# Exploring a nanobody interface with an AMP-binding protein

The target, an AMP-binding protein from Actinobacillus delphinicola: MQHNKKFPLWQSEHFQQNEGLLEGVVPEDLVYLKDHFAEFPLVPGVVELQWAVDFIPRLIGCESVEIEKIQKLKYQKFLRPNDRFILKLKWLPEKQQVLFELKTVDENCASGTIKVNVLC

The starting nanobody: QVQLVESGGGLAQAGGSLRLSCAASGRTRSILSTAWFRQPPGKEREFVAAGFRFVGPTYYADSVKGRFTISRDNAKNTVYLQMNSLKPEDTAVYYCAAANLFGFGGEEEYRYWGQGTQVTVSS

In silico complex, binder last:
């Protein structure tokens, strides 16, 4: 049964030593690609940010994590339907920060620093 | 647990302006997105506008682009909807909604809802 799709089709997920590496594909029926939310069928940057945020608990090993602020946020290239991409995550416990980078084979799409409050 | 309370509704003339407020209380630090929806008389509730904590992009339904502006005052935990160039078809109950994620647009994205405030625009 298919409903509103809000997530990529995740192909692989690897977490090791404070790092995460995830491979995904943008589904053609992603709910955020509809015309009434964007002039062009492109993935909004805040949706890409949410895809990174989704893995913070697994990256850190804590289910209770609050975002404190987001810094150095960059949206350089847009994801399109059927794009394949890599999401890289790095946990910096000394700084309480998660670094993320989302890119295709050819281009950097989004990156930023997420300052967190870990409640575990 | 977050509570949302709308205010600022009322009667306006076509071409006029109103500003709606959505005050949040409770565990407001977990809120990452806030949106306005409206339900015109006899119609389904529809998306109006969305904004986000920490990040700048805002999104609008086509019917209100250029006339309505969503904004936020983080110190007051309050989100606003500035409604300019009002039309009779803007008549509706306006709802504030909030979510703990950066999604937007569909009602199912939002966990918290206010009780609504009536906006009536006369010819």
């Amino acid at each position: 049964m298919q409903h509103n799709k809000k997530f990529p089709l995740w192909q692989s997920e690897h977490f090791q030593q404070n790092e995460g590496l995830l491979e995904g594909v943008v589904p053609e029926d992603l709910v955020y690609l509809k015309d009434h939310f964007a002039e062009f069928p492109l993935v909004p940057g805040v949706v890409e940010l949410q895809w990174a945020v989704d893995f913070i608990p697994r990256l850190i090993g804590c289910e209770s994590v609050e975002i404190e602020k987001i810094q150095k946020l960059k949206y350089q290239k847009f994801l399109r339907p059927n794009d394949r991409f890599i999401l890289k995550l790095k946990w910096l416990p000394e700084k309480q920060q998660v670094l993320f980078e989302l890119k295709t084979v050819d281009e950097n799409c989004a990156s930023g620093t997420i300052k967190v409050n870990v409640l575990c | 647990q977050v509570q949302l309370v709308e205010s600022g509704g009322g009667l306006a003339q076509a071409g006029g302006s109103l500003r709606l407020s959505c005050a949040a209380s409770g565990r407001t630090r977990s809120i990452l997105s806030t949106a306005w929806f409206r339900q015109p008389p006899g119609k389904e509730r529809e998306f109006v506008a969305a904004g986000f904590r920490f990040v700048g992009p805002t999104y609008y339904a086509d019917s209100v682009k250029g006339r309505f502006t969503i904004s936020r005052d983080n110190a007051k935990n309050t989100v606003y909807l500035q409604m300019n160039s009002l039309k009779p078809e803007d008549t509706a109950v306006y709802y504030c909604a909030a979510a703990n994620l950066f999604g937007f647009g569909g009602e199912e994205e939002y966990r918290y809802w206010g009780q609504g405030t009536q906006v009536t625009v006369s010819s």

The target site combines a largely hydrophobic helix around Val46, a strand from Glu66 to Ile70, and loops carrying Lys6 and Tyr32. The nanobody reaches it with three loops, CDR1, CDR2 and CDR3. Numbering is sequential along each chain, and residues below are the binder's unless assigned to the target.

None of these nanobodies has been made or assayed; all structures and outcomes are computed. Each trial mutates the parent sequence, meaning the best design so far.

## 1. Arg29Phe + Leu32Phe + Phe102Leu

If tested, Arg29Phe + Leu32Phe + Phe102Leu should come out far behind the parent sequence. In CDR3, Phe102 normally sits among target Val46, Leu49, Gln50, Val53 and Ile70. Leucine may fill that hydrophobic space poorly, but the variant cannot be placed reliably, so its contacts are unknown.

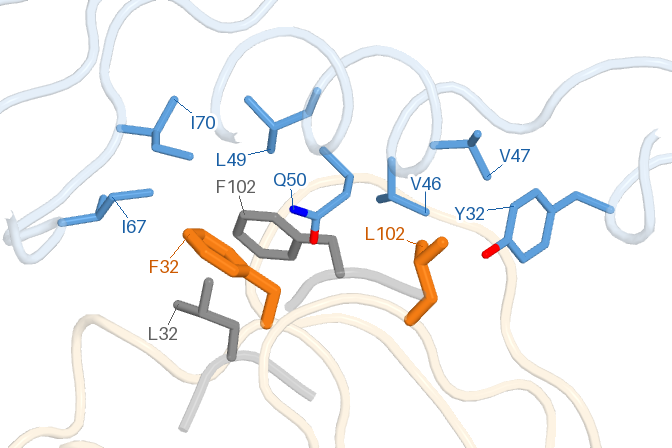
Phe102Leu and Leu32Phe (old side chains gray, new orange) with target residues in blue, including Val46, Gln50 and Ile67. Only one of the repeated predictions is pictured each time, with dashes for its possible hydrogen bonds; only those that persist from model to model count as bonds in the text.

## 2. Phe54Ile + Tyr59Asn + Glu109Met

For Phe54Ile + Tyr59Asn + Glu109Met, the predicted consequence is much worse binding. Ile54 stays on the target strand but loses its Glu68, while Asn59 lets go of target Val46. Met109 drops the contact with target Lys6 and the hydrogen bond to target Tyr32. Removing an acid beside a lysine plausibly contributes.

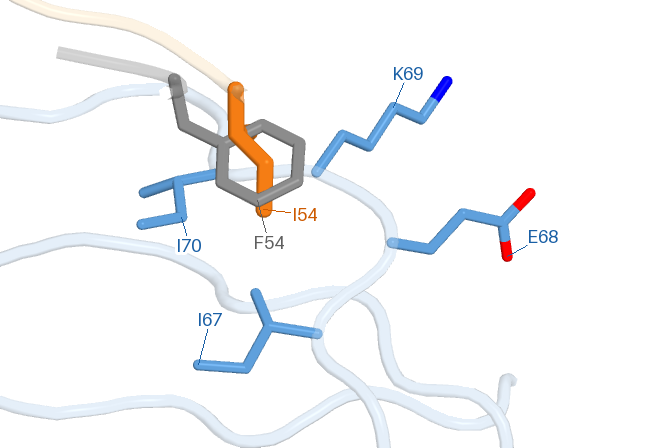
Phe54Ile with target Ile67, Glu68, Lys69 and Ile70.

## 3. Phe52Tyr + Phe54Tyr + Glu109Asn

Modelling places Phe52Tyr + Phe54Tyr + Glu109Asn far below the parent sequence. The original residues touch the target's Val46, strand and Lys6 region, respectively. The mutations add two hydroxyls and remove a negative charge, but without a dependable structure the cause stays open.

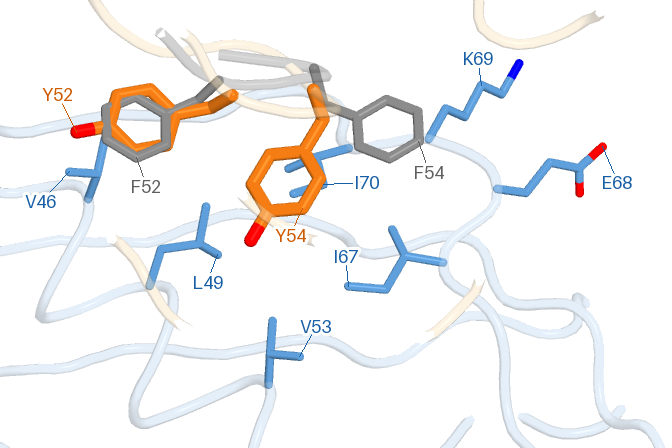
Phe54Tyr and Phe52Tyr with target Val46, Ile67 and Ile70.

## 4. Gly106Leu + Glu109Asp

Here's the deal with Gly106Leu + Glu109Asp: it is predicted to bind better, and becomes the parent sequence. Where glycine has no lasting contact, Leu106 rests against target Lys6 and Val31. Asp109 trades glutamate's hydrogen bond to target Tyr32 for a salt bridge with target Lys6. The added nonpolar surface, the charge pairing or both could be responsible.

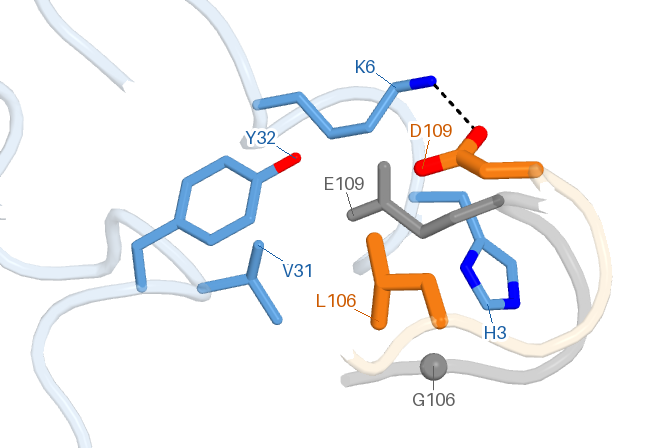
Glu109Asp and Gly106Leu with target Lys6, Val31 and Tyr32.

## 5. Phe102Val + Phe104Leu + Asp109Ile

Once Phe102Val + Phe104Leu + Asp109Ile is made, the modelled interaction is badly undermined. The nanobody shifts, and Val102 misses target Leu49, Val53, Ile67 and Ile70, all within phenylalanine's reach. Leu104 loses target Val46, and Ile109 cannot form the salt bridge. The smaller side chains probably seat CDR3 less well.

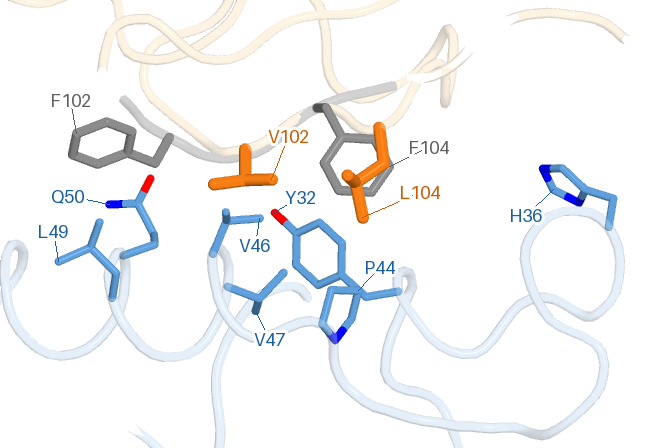
Phe102Val and Phe104Leu with target Tyr32, Pro44, Val46 and Gln50.

## 6. Tyr59Met + Leu106Thr + Glu108Asp

Put to the test, Tyr59Met + Leu106Thr + Glu108Asp should trail the parent sequence by a wide margin. Beforehand, Tyr59 covers target Pro44 and Val46, Leu106 meets target Lys6 and Val31, and Glu108 has no stable partner. Threonine may be too small and polar to replace leucine, though no trustworthy complex emerges to show it.

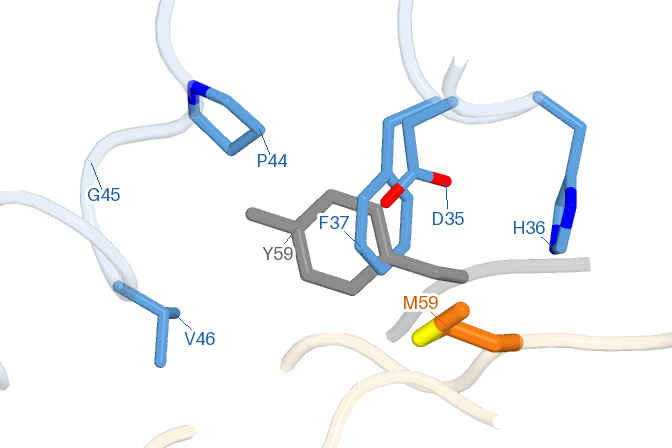
Tyr59Met with target Phe37, Pro44, Gly45 and Val46.

## 7. Leu32Tyr + Tyr59Phe + Phe102Arg

With Leu32Tyr + Tyr59Phe + Phe102Arg, predicted binding worsens sharply. Binder position 32 still touches target Ile67, and Phe59 keeps target Val46. Arg102 abandons most of phenylalanine's contacts, pairing with target Asp54 but also approaching the positive target Lys6. Lost hydrophobic packing and repulsion likely outweigh the new salt bridge.

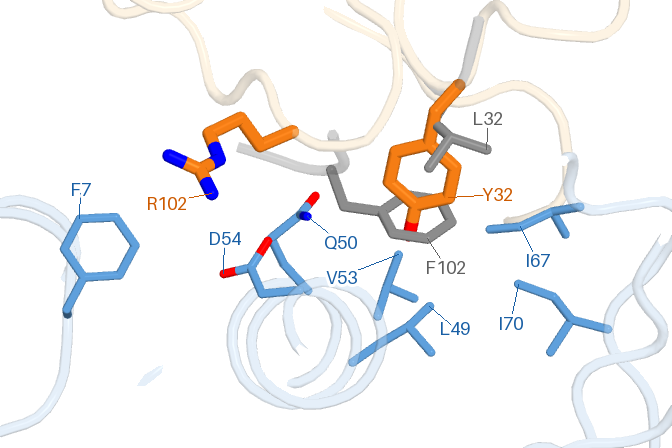
Phe102Arg and Leu32Tyr, with the old binder overlaid on the new pose, near target Phe7, Gln50, Asp54 and Ile67.

## 8. Arg29Asn + Phe52Ile + Leu106Trp

The calculation puts Arg29Asn + Phe52Ile + Leu106Trp far below the parent sequence. In the parent, Arg29 grazes target Glu66, Phe52 leans on target Val46, and Leu106 lies against target Lys6 and Val31. Tryptophan might be too bulky there, but the variant's position is too uncertain to tell.

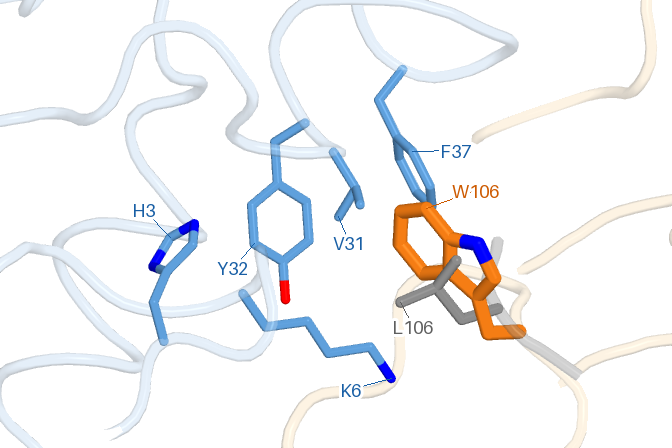
Leu106Trp with target Lys6, Val31 and Tyr32.

## 9. Pro57Asp + Phe104Tyr + Gly105Asn

The story with Pro57Asp + Phe104Tyr + Gly105Asn is better predicted binding, so all three carry forward. Position 57 exchanges contact with target Val46 for a hydrogen bond to target Tyr75. Asn105 adds another to target Asp35, where glycine offers none. The ring at 104 keeps target Tyr32 and Pro44 while swapping Val46 for Val47. Unchanged Tyr59 also gains hydrogen bonds to the target backbone, suggesting a better polar fit around the hydrophobic centre.

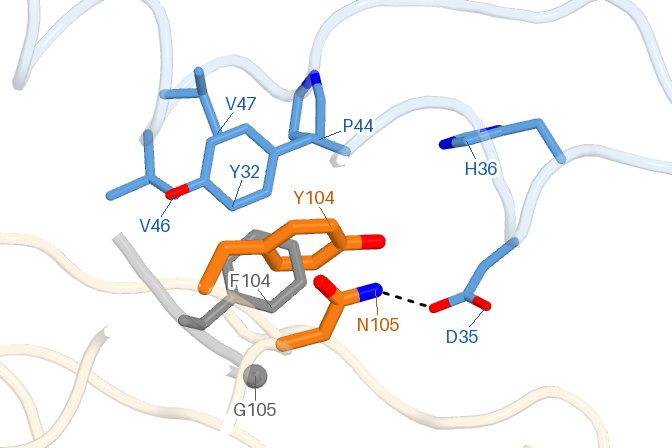
Phe104Tyr and Gly105Asn with target Tyr32, Asp35, Pro44 and Val47.

## 10. Tyr59Gly + Leu101Met

After Tyr59Gly + Leu101Met, the computed interaction is roughly preserved, and the parent sequence stays. Glycine gives up all of tyrosine's contacts with target Pro44, Gly45 and Val46, while Met101 settles against target Gln50, which leucine only brushes. Either Tyr59 matters less than its contacts suggest, or methionine compensates.

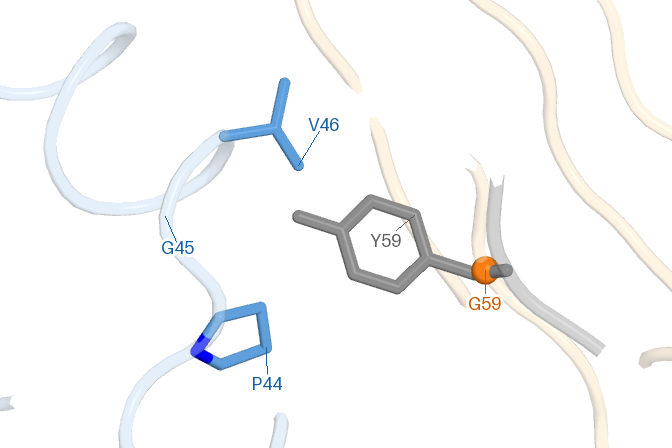
Tyr59Gly with target Pro44, Gly45 and Val46.

## 11. Phe52Tyr + Phe54Leu + Val55Ile

If tested, Phe52Tyr + Phe54Leu + Val55Ile should come out ahead, making it the new parent sequence. Tyr52 retains target Val46, and Ile55 retains target Ile70 and Leu73, but Leu54 loses target Lys69 and Ile70. Elsewhere, Tyr104 picks up target Val46 and Asn105 bonds to the backbone of target Tyr32. These mixed changes do not clearly explain the gain. Phe52Tyr also appears in trial 3, so its companions seem to matter.

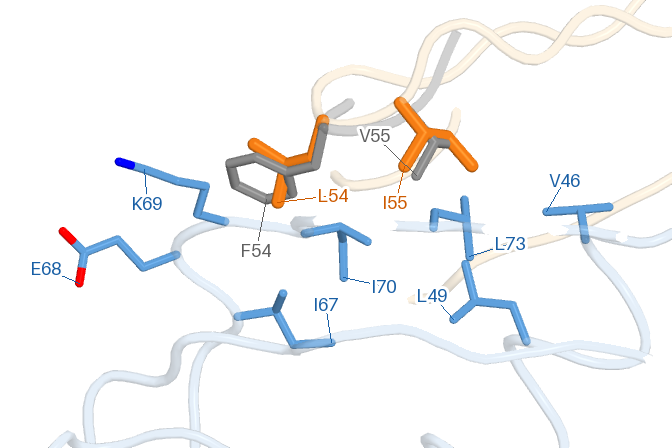
Phe54Leu and Val55Ile with target Ile67, Glu68, Ile70 and Leu73.

## 12. Ile55Pro + Gly103Glu + Glu108Gln

The expected consequence of Ile55Pro + Gly103Glu + Glu108Gln is weaker binding. Pro55 keeps target Leu73 but loses Ile70, and Gln108 lacks the salt bridge that Glu108 by now makes with target Lys6. Glu103 only skims target Tyr32 and Val46. Proline's rigid backbone, or a new charge beside a hydrophobic patch, could account for the decline.

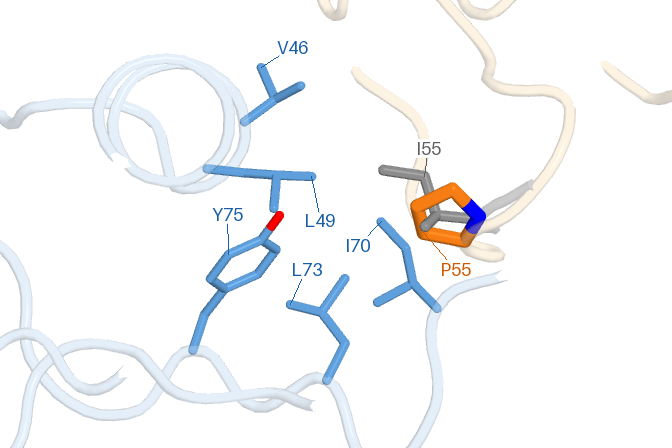
Ile55Pro with target Ile70, Leu73 and Tyr75.

## 13. Ser30Gly + Gly103Ala + Glu108Asp

Modelling places Ser30Gly + Gly103Ala + Glu108Asp about level with the parent sequence, which is retained. Position 30 remains unengaged, and Ala103, like glycine, just grazes target Val46. Asp108 loses the salt bridge to target Lys6, which hints that this link is dispensable while Asp109 holds the same lysine.

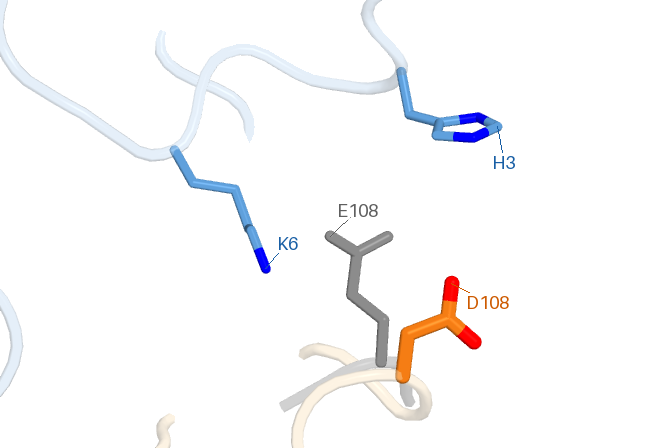
Glu108Asp with target His3 and Lys6.

## 14. Leu101Tyr + Glu108Leu + Asp109Tyr

Here's how Leu101Tyr + Glu108Leu + Asp109Tyr fares: it is predicted to bind far worse. Tyr101 makes fuller contact with target Gln50 and Tyr109 lies against target Lys6 and Val31, but Leu108 disengages. Both salt bridges to target Lys6 disappear, and nonpolar contact appears to be a poor substitute.

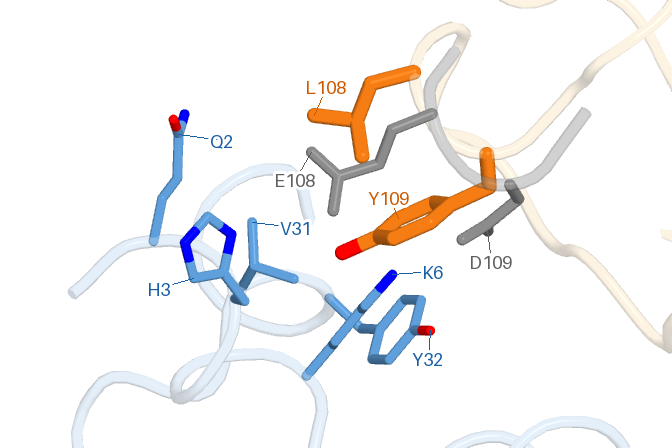
Asp109Tyr and Glu108Leu with target Lys6, Val31 and Tyr32.

## 15. Leu32Phe + Tyr59Asp + Tyr104Leu

Once Leu32Phe + Tyr59Asp + Tyr104Leu is introduced, the predicted interaction is greatly weakened. Phe32 keeps target Ile67, while Asp59 trades tyrosine's contacts for a salt bridge with target Lys34. Leu104 loses target Val46 and Val47, and unchanged Phe102 slips off target Val46 and Val53. Poorer coverage of the helix is a likely cause.

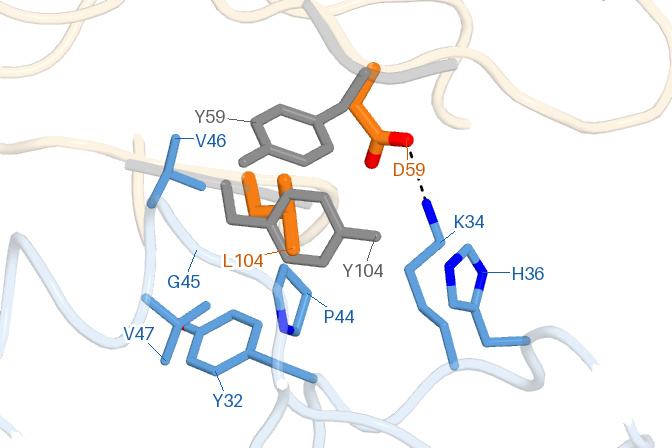
Tyr104Leu and Tyr59Asp with target Tyr32, Lys34, Val46 and Val47.

## What this target wants from a binder

The best design, from trial 11: QVQLVESGGGLAQAGGSLRLSCAASGRTRSILSTAWFRQPPGKEREFVAAGYRLIGDTYYADSVKGRFTISRDNAKNTVYLQMNSLKPEDTAVYYCAAANLFGYNLEEDYRYWGQGTQVTVSS

It combines the mutations of trials 4, 9 and 11, and is predicted to bind far better than the start, with a confidently modelled interface.

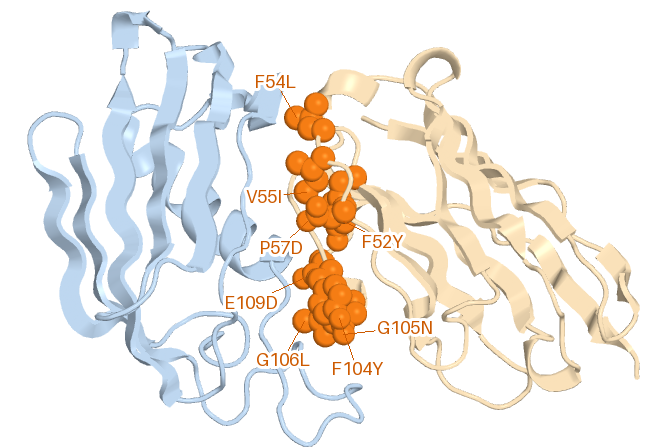
The final complex, target pale blue and binder pale orange, with side chains that differ from the start as orange spheres.

Every trial changes several residues, so individual preferences are inferences. The predictions favor aromatic rings over the target helix: phenylalanine at 102, and tyrosine or phenylalanine at 104. They also favor an acid at 109, particularly aspartate, facing target Lys6, with leucine at 106 alongside.

Along the target strand, they favor hydrophobic Leu32, Leu54 and Ile55, with an aromatic residue at 52 against target Val46. Asp57 and Asn105 supply hydrogen bonds nearby. Positions 30 and 108 look more forgiving, and even Tyr59 can be replaced in one combination.

The changes to avoid are smaller or charged residues at 102, leucine at 104 and uncharged residues at 109. Every variant carrying one is predicted to bind far worse, even when it gains a salt bridge.